Substitutions in a minibinder against a DUF2569 family protein

The target is a DUF2569 family protein from Pseudomonadota.

Target sequence: MAKNPYISGVGGWLGFLIFGLTILSPLSGFGKLSSEFRDALEQFPQLAGNSQWQNYKLMSWLIFTTSAVISFSAGYRLWKAHFNESVRFAILALWLAGPLANILYMASAFLIFGDSVGGNATAKMIGGTIASCVAAGIWTAYLMRSVRVRNTYNLPYSGQ

Starting binder sequence: GEDEIEEIIIKLLQLILTTMIIIVIQNAKEKGKSPEEIKKIIKILIIIKKFLTYLIKILIDFVFDKETEEEKKEKKKKKKE

Predicted starting complex, target first:
């Protein structure tokens, strides 16, 4: 029987990605969003009764929750289901939970607040979207080119 | 399967976009905008919704290599030797 000494399994950058998708991203996203809302109310207490602010928070939590579920699912599949489909779903999740989510946050801000969104806030949101595209691209390239990923998830004789 | 996952993702996107449209319409009515202004806003939102849905479908097709799977099934189905 031929031995298959190879780099395989959860480790290295793959382990970090799985941890990031399942735990770090949902927790840090929740904390960041909560903190931003708290800081906004501290600076502008009148927002507490403002219906546009409440709608913005609703949209933000809806976008976040969807992104967090997708991200967790991707990390969990990478951890437990070692098939090529898990890698493909992880790539999808990176683009949905990063760039798309940032675009949706930005759209929500402009559609609810309109002319109240300043140029500095606009630049920050565009910058964040670009950064998320870069991050998604780097991880996508990693998932497509890594020997560890190929060995862990690609079963050449499988009909899938 | 992957078709079910695609359907769920599209439904979640539609939920987010529909909620956003409802909120924008409600805000426009509260600000006293005319029906014509509201209709213009709705038209823009529908265009954005279609564009985002199209981008997601392209991304899903690329990620899951759907053409290759269909090509493989078509070749097997049309197998004559």
């Amino acid at each position: 029987m031929a031995k298959n000494p190879y780099i395989s399994g959860v480790g290295g950058w793959l382990g970090f990605l799985i941890f990031g998708l399942t735990i770090l991203s949902p927790l840090s996203g929740f904390g960041k969003l909560s903190s931003e809302f708290r800081d906004a109310l501290e600076q502008f207490p009148q927002l507490a009764g403002n219906s546009q602010w409440q709608n913005y928070k609703l949209m933000s939590w809806l976008i976040f929750t969807t992104s967090a579920v997708i991200s967790f699912s991707a990390g969990y599949r990478l951890w437990k289901a070692h098939f090529n489909e898990s890698v493909r779903f992880a790539i999808l999740a990176l683009w949905l939970a990063g760039p798309l989510a940032n675009i949706l946050y930005m759209a929500s801000a402009f559609l609810i607040f309109g002319d109240s969104v300043g140029g500095n806030a606009t630049a920050k949101m565009i910058g964040g979207t670009i950064a998320s595209c870069v991050a998604a691209g780097i991880w996508t390239a990693y998932l497509m080119r890594s020997v560890r990923v190929r060995n862990t998830y690609n079963l050449p004789y499988s009909g899938q | 399967g992957e078709d079910e996952i695609e359907e769920i993702i599209i439904k979640l996107l539609q939920l987010i976009l529909t909620t956003m449209i409802i909120i924008v319409i409600q805000n426009a009515k509260e600000k006293g905008k005319s029906p014509e202004e509201i209709k213009k806003i709705i038209k823009i939102l529908i265009i954005i919704k279609k564009f985002l849905t199209y981008l997601i479908k392209i991304l899903i097709d690329f990620v899951f290599d759907k053409e290759t799977e269909e090509e493989k099934k078509e070749k097997k189905k049309k197998k004559k030797e």

All structures and outcomes here are computed predictions, and none has been tested by experiment.

1. Problem: Binder L13, in the first helix, only grazes target L104. Does L13F strengthen predicted binding? Solution: Yes, greatly, and the substitution is kept. F13 rests against target T66, I70, L96, L100 and L104, while some other contacts rearrange. The aromatic ring probably fills a largely nonpolar hollow between target helices that leucine leaves open.

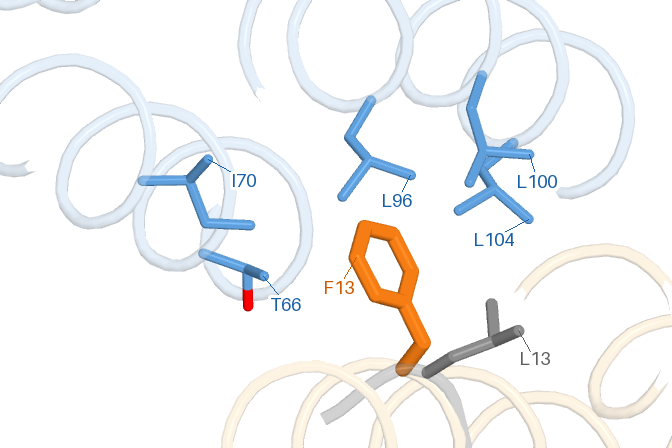
L13F is shown with the old side chain gray, the new one orange, and target T66, I70, L96, L100 and L104 blue. Throughout, dashed lines are the polar contacts of just the one model drawn; some don't hold up in repeat predictions, and the text doesn't count them.

2. Problem: Binder N27, in the first helix, lightly brushes target Q52, N55, L111 and I112. Is the N27H mutant predicted to bind more strongly than the best design so far? Solution: No, more weakly, so N27 stays. H27 contacts target Q52 and hydrogen-bonds to it, but binder I16 loses target L62. The new bond may not repay the cost of accommodating a bulkier ring.

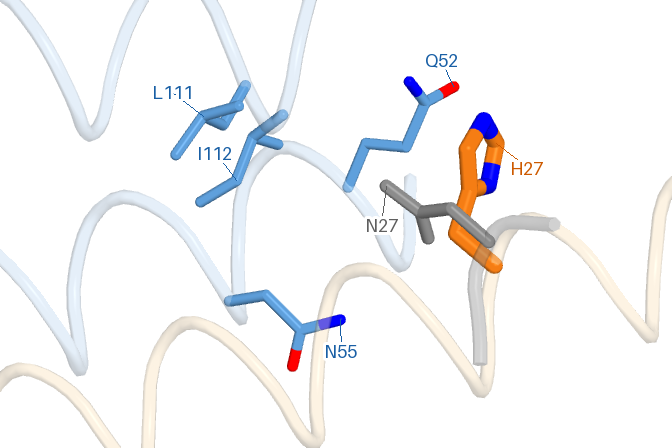
N27H is shown with target Q52, N55, L111 and I112.

3. Problem: Binder I60, in the second helix, lies against target L92. Does I60V make this a better binder in the predictions? Solution: No, a far worse one, and I60 stays. V60 still meets target L92 and contacts appear elsewhere, but binder V63 loses its backbone hydrogen bond to target R88. The shorter side chain may reseat the helix, though the contacts hardly explain so large a drop.

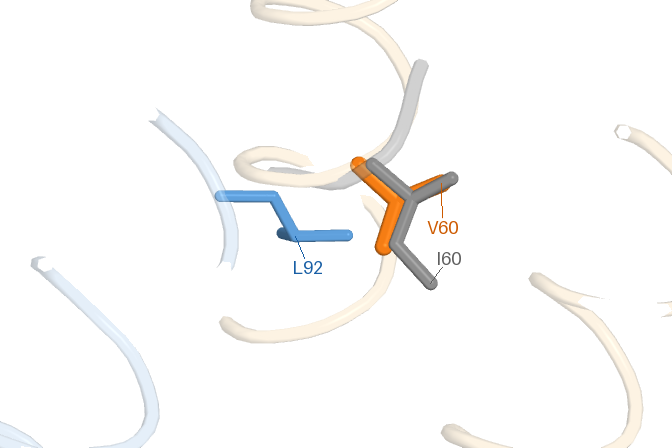
I60V is shown with target L92.

4. Problem: Binder F64, in the second helix, contacts target R88 and F89. Suppose F64Y were present. Would predicted binding be poorer? Solution: No, better, and Y64 is carried forward. It gives up target F89 but stays against R88 and adds a backbone hydrogen bond to it. Binder E2 and L59 gain contacts with target E85 and W95, respectively. A more polar ring may suit this charged edge, although the new bond does not use its hydroxyl.

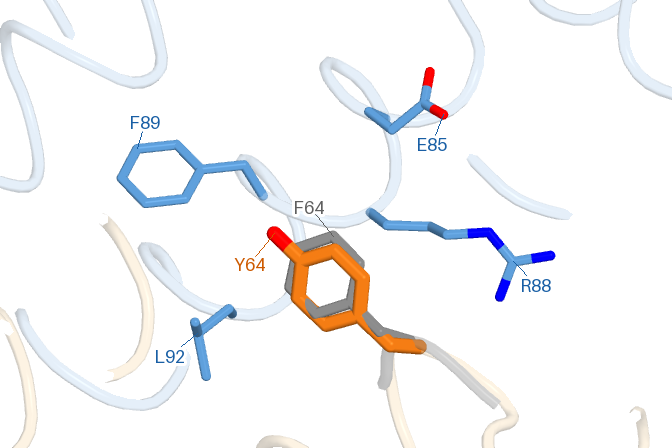
F64Y is shown with target E85, R88, F89 and L92.

5. Problem: In the binder's first helix, I9 contacts target F89 and L96, and L12 contacts target T66. Does the I9V+L12F mutant lose or gain predicted affinity relative to the best design so far? Solution: It loses a great deal and is discarded. The binder cannot be placed reliably on the target. Valine may leave a gap, or phenylalanine may crowd target T66, but the two effects cannot be separated.

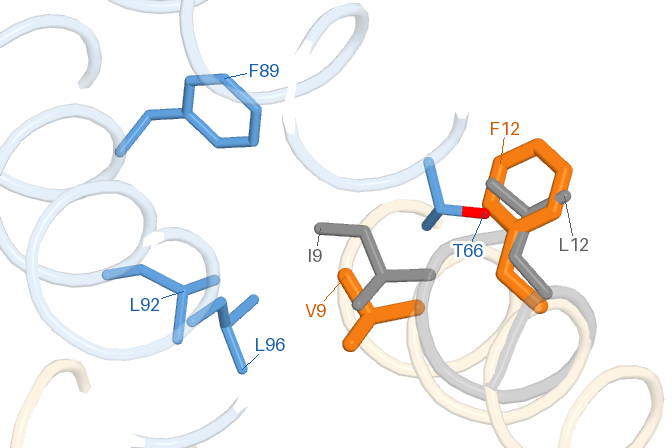
I9V+L12F is shown with target T66, F89, L92 and L96.

6. Problem: Binder N27 now lies against target Q52 and hydrogen-bonds to the backbone of target I112. Does N27T strengthen predicted binding? Solution: No, it becomes much weaker, and N27 remains. T27 only skims target Q52, and the hydrogen bond is gone. Threonine is probably too short to put a polar group where asparagine holds its amide.

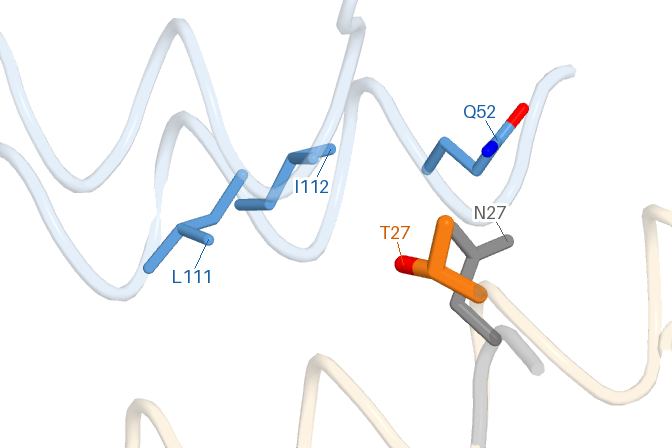
N27T is shown with target Q52, L111 and I112.

7. Problem: Binder K31, in the first helix, just reaches target Q52. Is the K31Q mutant a stronger predicted binder than the best design so far? Solution: No, about equivalent, so it is not adopted. Q31 makes the same glancing contact. Both side chains are long and polar, and lysine's charge seems to matter little at this fringe.

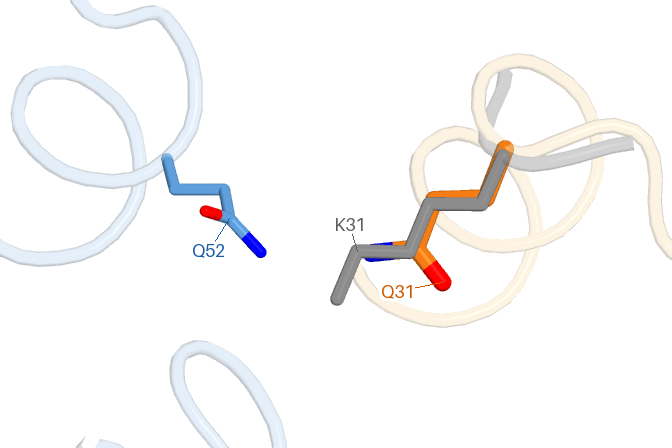
K31Q is shown with target Q52.

8. Problem: Binder V24, in the first helix, sits against target L111. Is V24N expected to make this a better binder? Solution: No, a worse one, and V24 stays. N24 still contacts target L111, so the likely cause is chemistry: an amide pressed against leucine sheds water without gaining a hydrogen-bond partner.

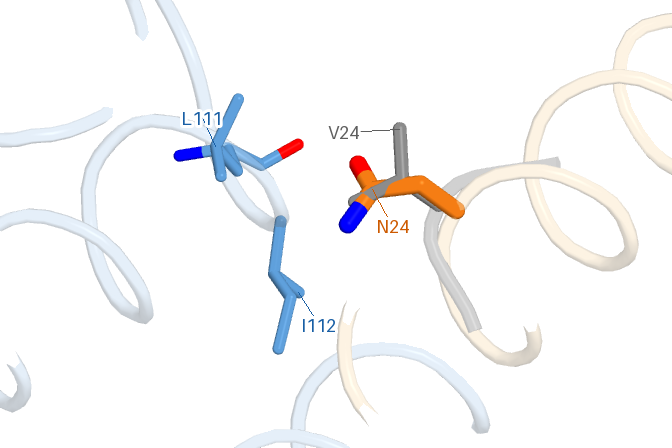
V24N is shown with target L111 and I112.

9. Problem: Binder I23, in the first helix, contacts target N55, M59 and I112, while binder L52, in the second, grazes target L100 and L104. Suppose I23V+L52M were present. Would modelled binding be poorer? Solution: No, better, and both are kept. V23 retains target N55 and I112 but loses M59, and binder M52 lightly brushes target L100, I103 and L104. Flexible methionine may follow this nonpolar surface more easily, or valine may ease crowding, but neither can be credited alone.

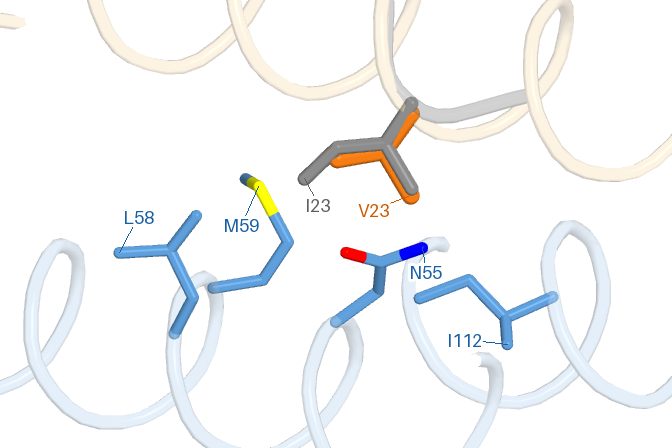
I23V is shown with target N55, L58, M59 and I112.

10. Problem: Binder K31 has slight contact with target Q52 and I112, and binder I56, in the second helix, rests on target L100. Does the K31D+I56M mutant lose or gain predicted affinity? Solution: It loses heavily, and neither substitution is kept. No dependable bound arrangement emerges. Aspartate reverses the charge and is a poor helix former, while methionine changes the shape facing target L100, so either could be responsible.

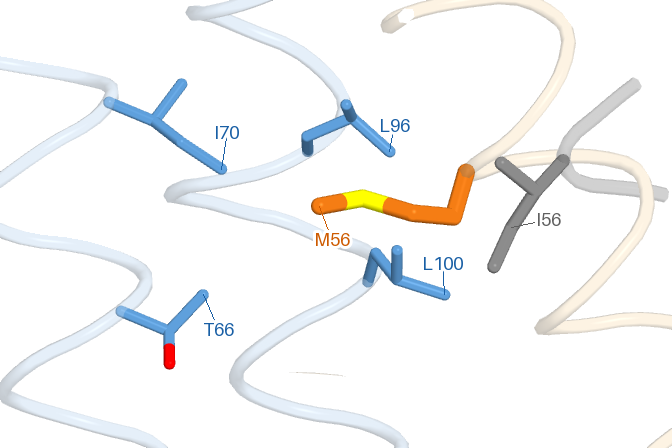
I56M is shown with target T66, I70, L96 and L100.

11. Problem: Binder M20, in the first helix, nestles among target M59, A107, S108 and L111. Does M20R strengthen computed binding? Solution: No, it becomes far weaker, so M20 stays. The binder's position on the target turns uncertain. Arginine would probably bury a charge in a mostly nonpolar pocket with no acidic partner to offset it.

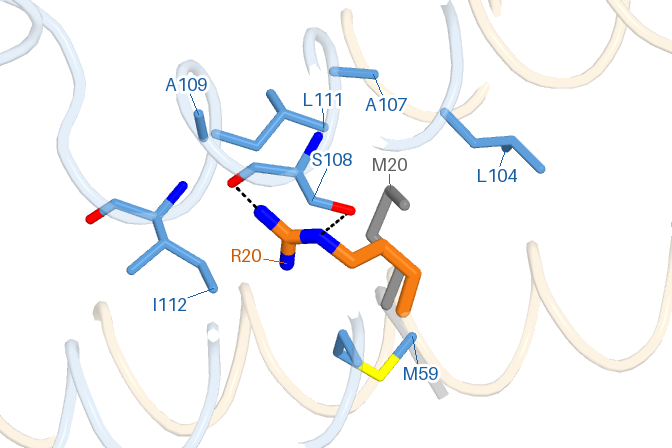
M20R is shown with nearby target residues, including M59, A107, S108 and L111.

12. Problem: Binder E30, in the first helix, hydrogen-bonds to target S51. Is the E30P mutant predicted to bind more strongly than the best design so far? Solution: No, more weakly, and E30 remains. P30 has no consistent contact with the target. Its side chain cannot make the hydrogen bond and may also distort the helix, either of which could explain the loss.

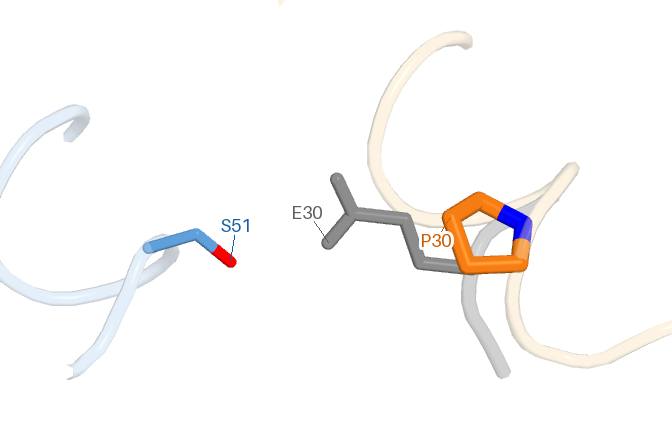
E30P is shown with target S51.

13. Problem: Binder N27 contacts target Q52. Binder V63, in the second helix, lies against target R88, I91 and L92, and its backbone hydrogen-bonds to R88. Does N27H+V63W make this a better binder in the predictions? Solution: No, a far worse one, and it is discarded. The complex has no trustworthy geometry. N27H is already unfavorable alone in mutant 2, and tryptophan may add to the damage by being too large for this close approach.

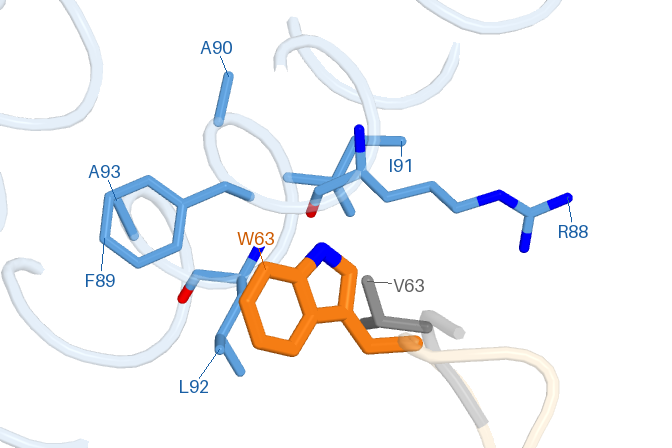
V63W is shown with the mutant laid onto the earlier design's pose, beside target residues including R88, I91 and L92.

14. Problem: Binder V24 contacts target L111, and binder I60 contacts target L92. Suppose V24F+I60A were present. Would predicted binding be poorer? Solution: Yes, much poorer, so both old residues stay. The mutant finds no convincing place on the target. Alanine shortens a side chain that already tolerates trimming badly in mutant 3, which makes it a plausible cause, but crowding by phenylalanine cannot be excluded.

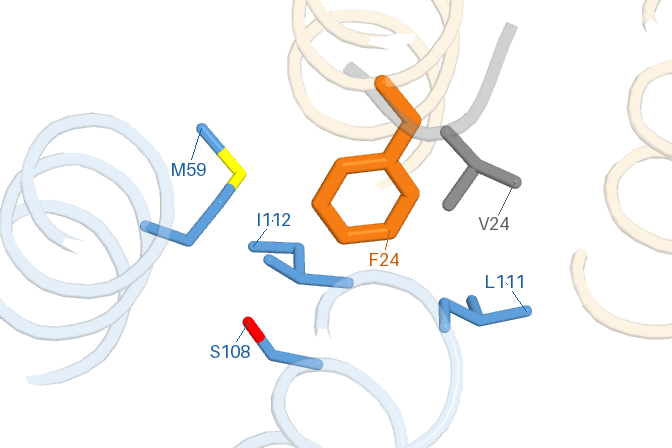
V24F is shown with target M59, S108, L111 and I112.

15. Problem: Binder I16, in the first helix, meets target L62, I63 and T66. Binder V63 meets target R88, I91 and L92, with its backbone bonded to R88. Does the I16V+V63P mutant lose or gain predicted affinity? Solution: It loses a great deal and is set aside. Its placement is too uncertain to assign contacts. Proline may bend the backbone that engages target R88, and valine may loosen the first helix's fit, but their shares are unknown.

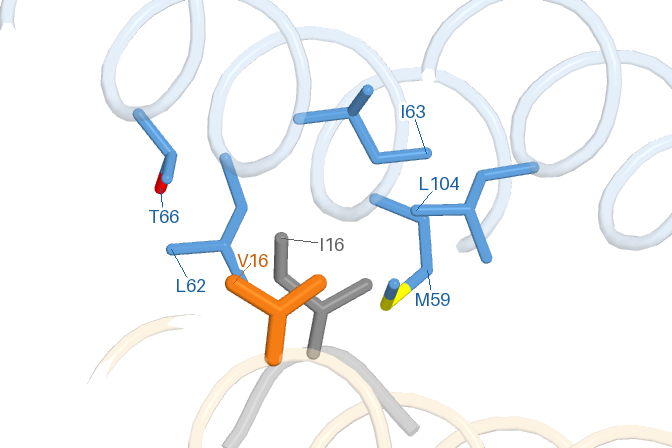
I16V is shown with target M59, L62, I63, T66 and L104.

16. Problem: Binder N27 rests against target Q52. Does N27D strengthen modelled binding? Solution: No, it becomes far weaker, and N27 is retained. No reliable complex forms in the prediction. Aspartate is nearly the same size as asparagine, which suggests that the trouble is its negative charge or the loss of the amide's hydrogen-bond donor.

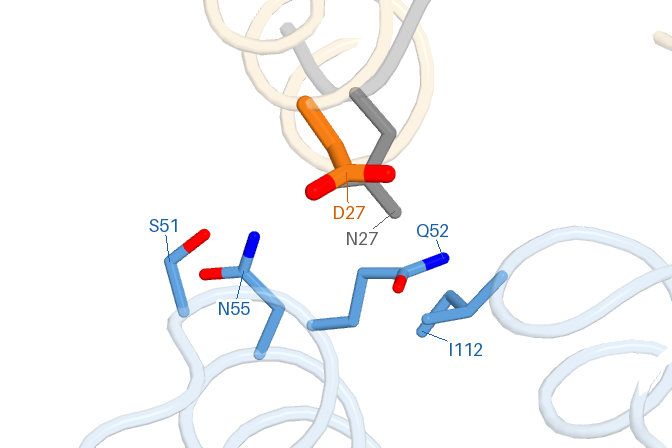
N27D is shown with target S51, Q52, N55 and I112.

17. Problem: Binder K31 grazes target Q52 and I112, while binder V63 contacts target R88, I91 and L92 and bonds to R88 through its backbone. Is the K31Q+V63A mutant a stronger predicted binder than the best design so far? Solution: Yes, stronger, and both are kept. Q31 skims target Q52, and A63 retains the backbone bond and the contacts with target I91 and L92. Binder I48 gains target L111, and binder M52 settles against target L100 and I103. However, binder L59 loses target L92 and L96, and binder Y64 loses its bond to R88. Since K31Q alone makes little difference in mutant 7, on an earlier design, alanine is the likelier contributor, perhaps by letting the second helix reseat.

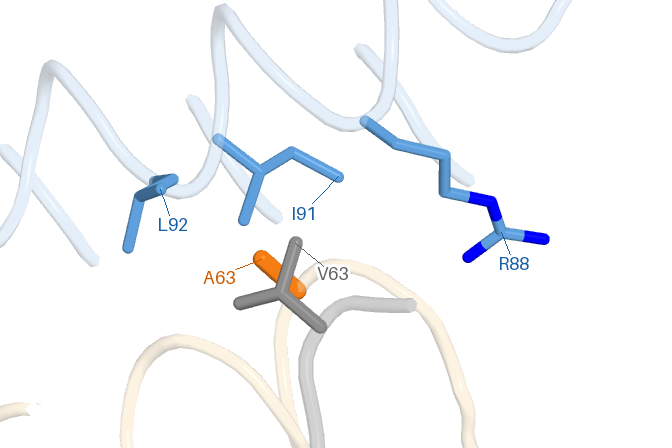
V63A is shown with target R88, I91 and L92.

18. Problem: In the binder's first helix, I9 contacts target I70, F89 and L96, and L17 just reaches target L104. Is I9T+L17S expected to make this a better binder? Solution: No, a far worse one, and it is discarded. Where it would sit on the target is unclear. Both substitutions put smaller, polar side chains near nonpolar surface, which probably costs hydrophobic burial, though neither is tested alone.

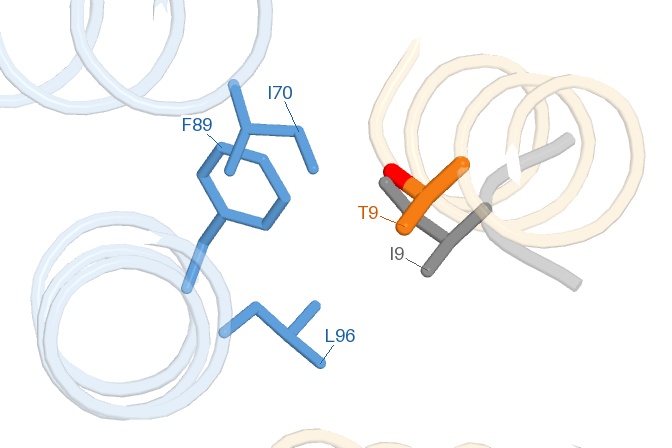
I9T is shown with target I70, F89 and L96.

The best design overall is mutant 17, which carries L13F+I23V+K31Q+L52M+V63A+F64Y. It is predicted to bind far better than the starting design, and its interface is modelled with confidence.

Final binder sequence: GEDEIEEIIIKLFQLILTTMIIVVIQNAKEQGKSPEEIKKIIKILIIIKKFMTYLIKILIDFAYDKETEEEKKEKKKKKKE

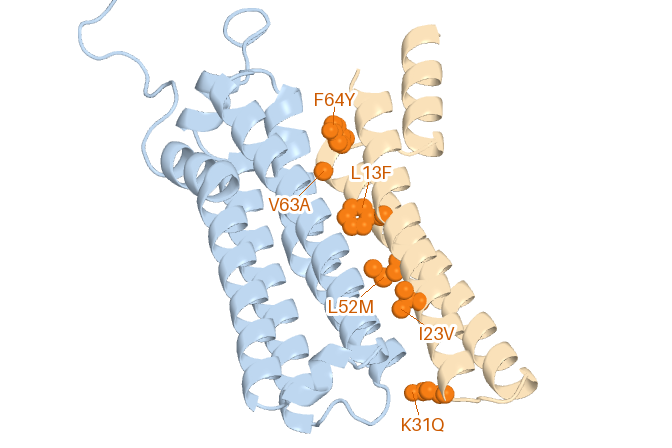
The final complex is shown with the target pale blue, the binder pale orange, and side chains that differ from the start as orange spheres.

For this target, the predictions favor a broad nonpolar face on two helices, with polar contacts at its ends. On the binder's first helix, the clearest preference is for an aromatic ring at position 13, reaching target T66, I70, L96, L100 and L104. Binder M20 and V24 supply nonpolar contact around target L111. Binder I9, L12 and I16 extend this face, although they are varied only in paired substitutions. At the polar end, the predictions favor binder N27, a neutral amide near target Q52 and I112, and binder E30, which hydrogen-bonds to target S51.

On the binder's second helix, they favor the full length of I60 against target L92 and tyrosine at position 64 beside target R88. A small side chain at binder position 63 probably helps, while binder V23 and M52 are supported only as a pair. The predictions argue against putting charged or polar groups on the nonpolar face, shortening binder I60, replacing binder N27 with histidine, threonine or aspartate, and introducing proline into the contacting helices.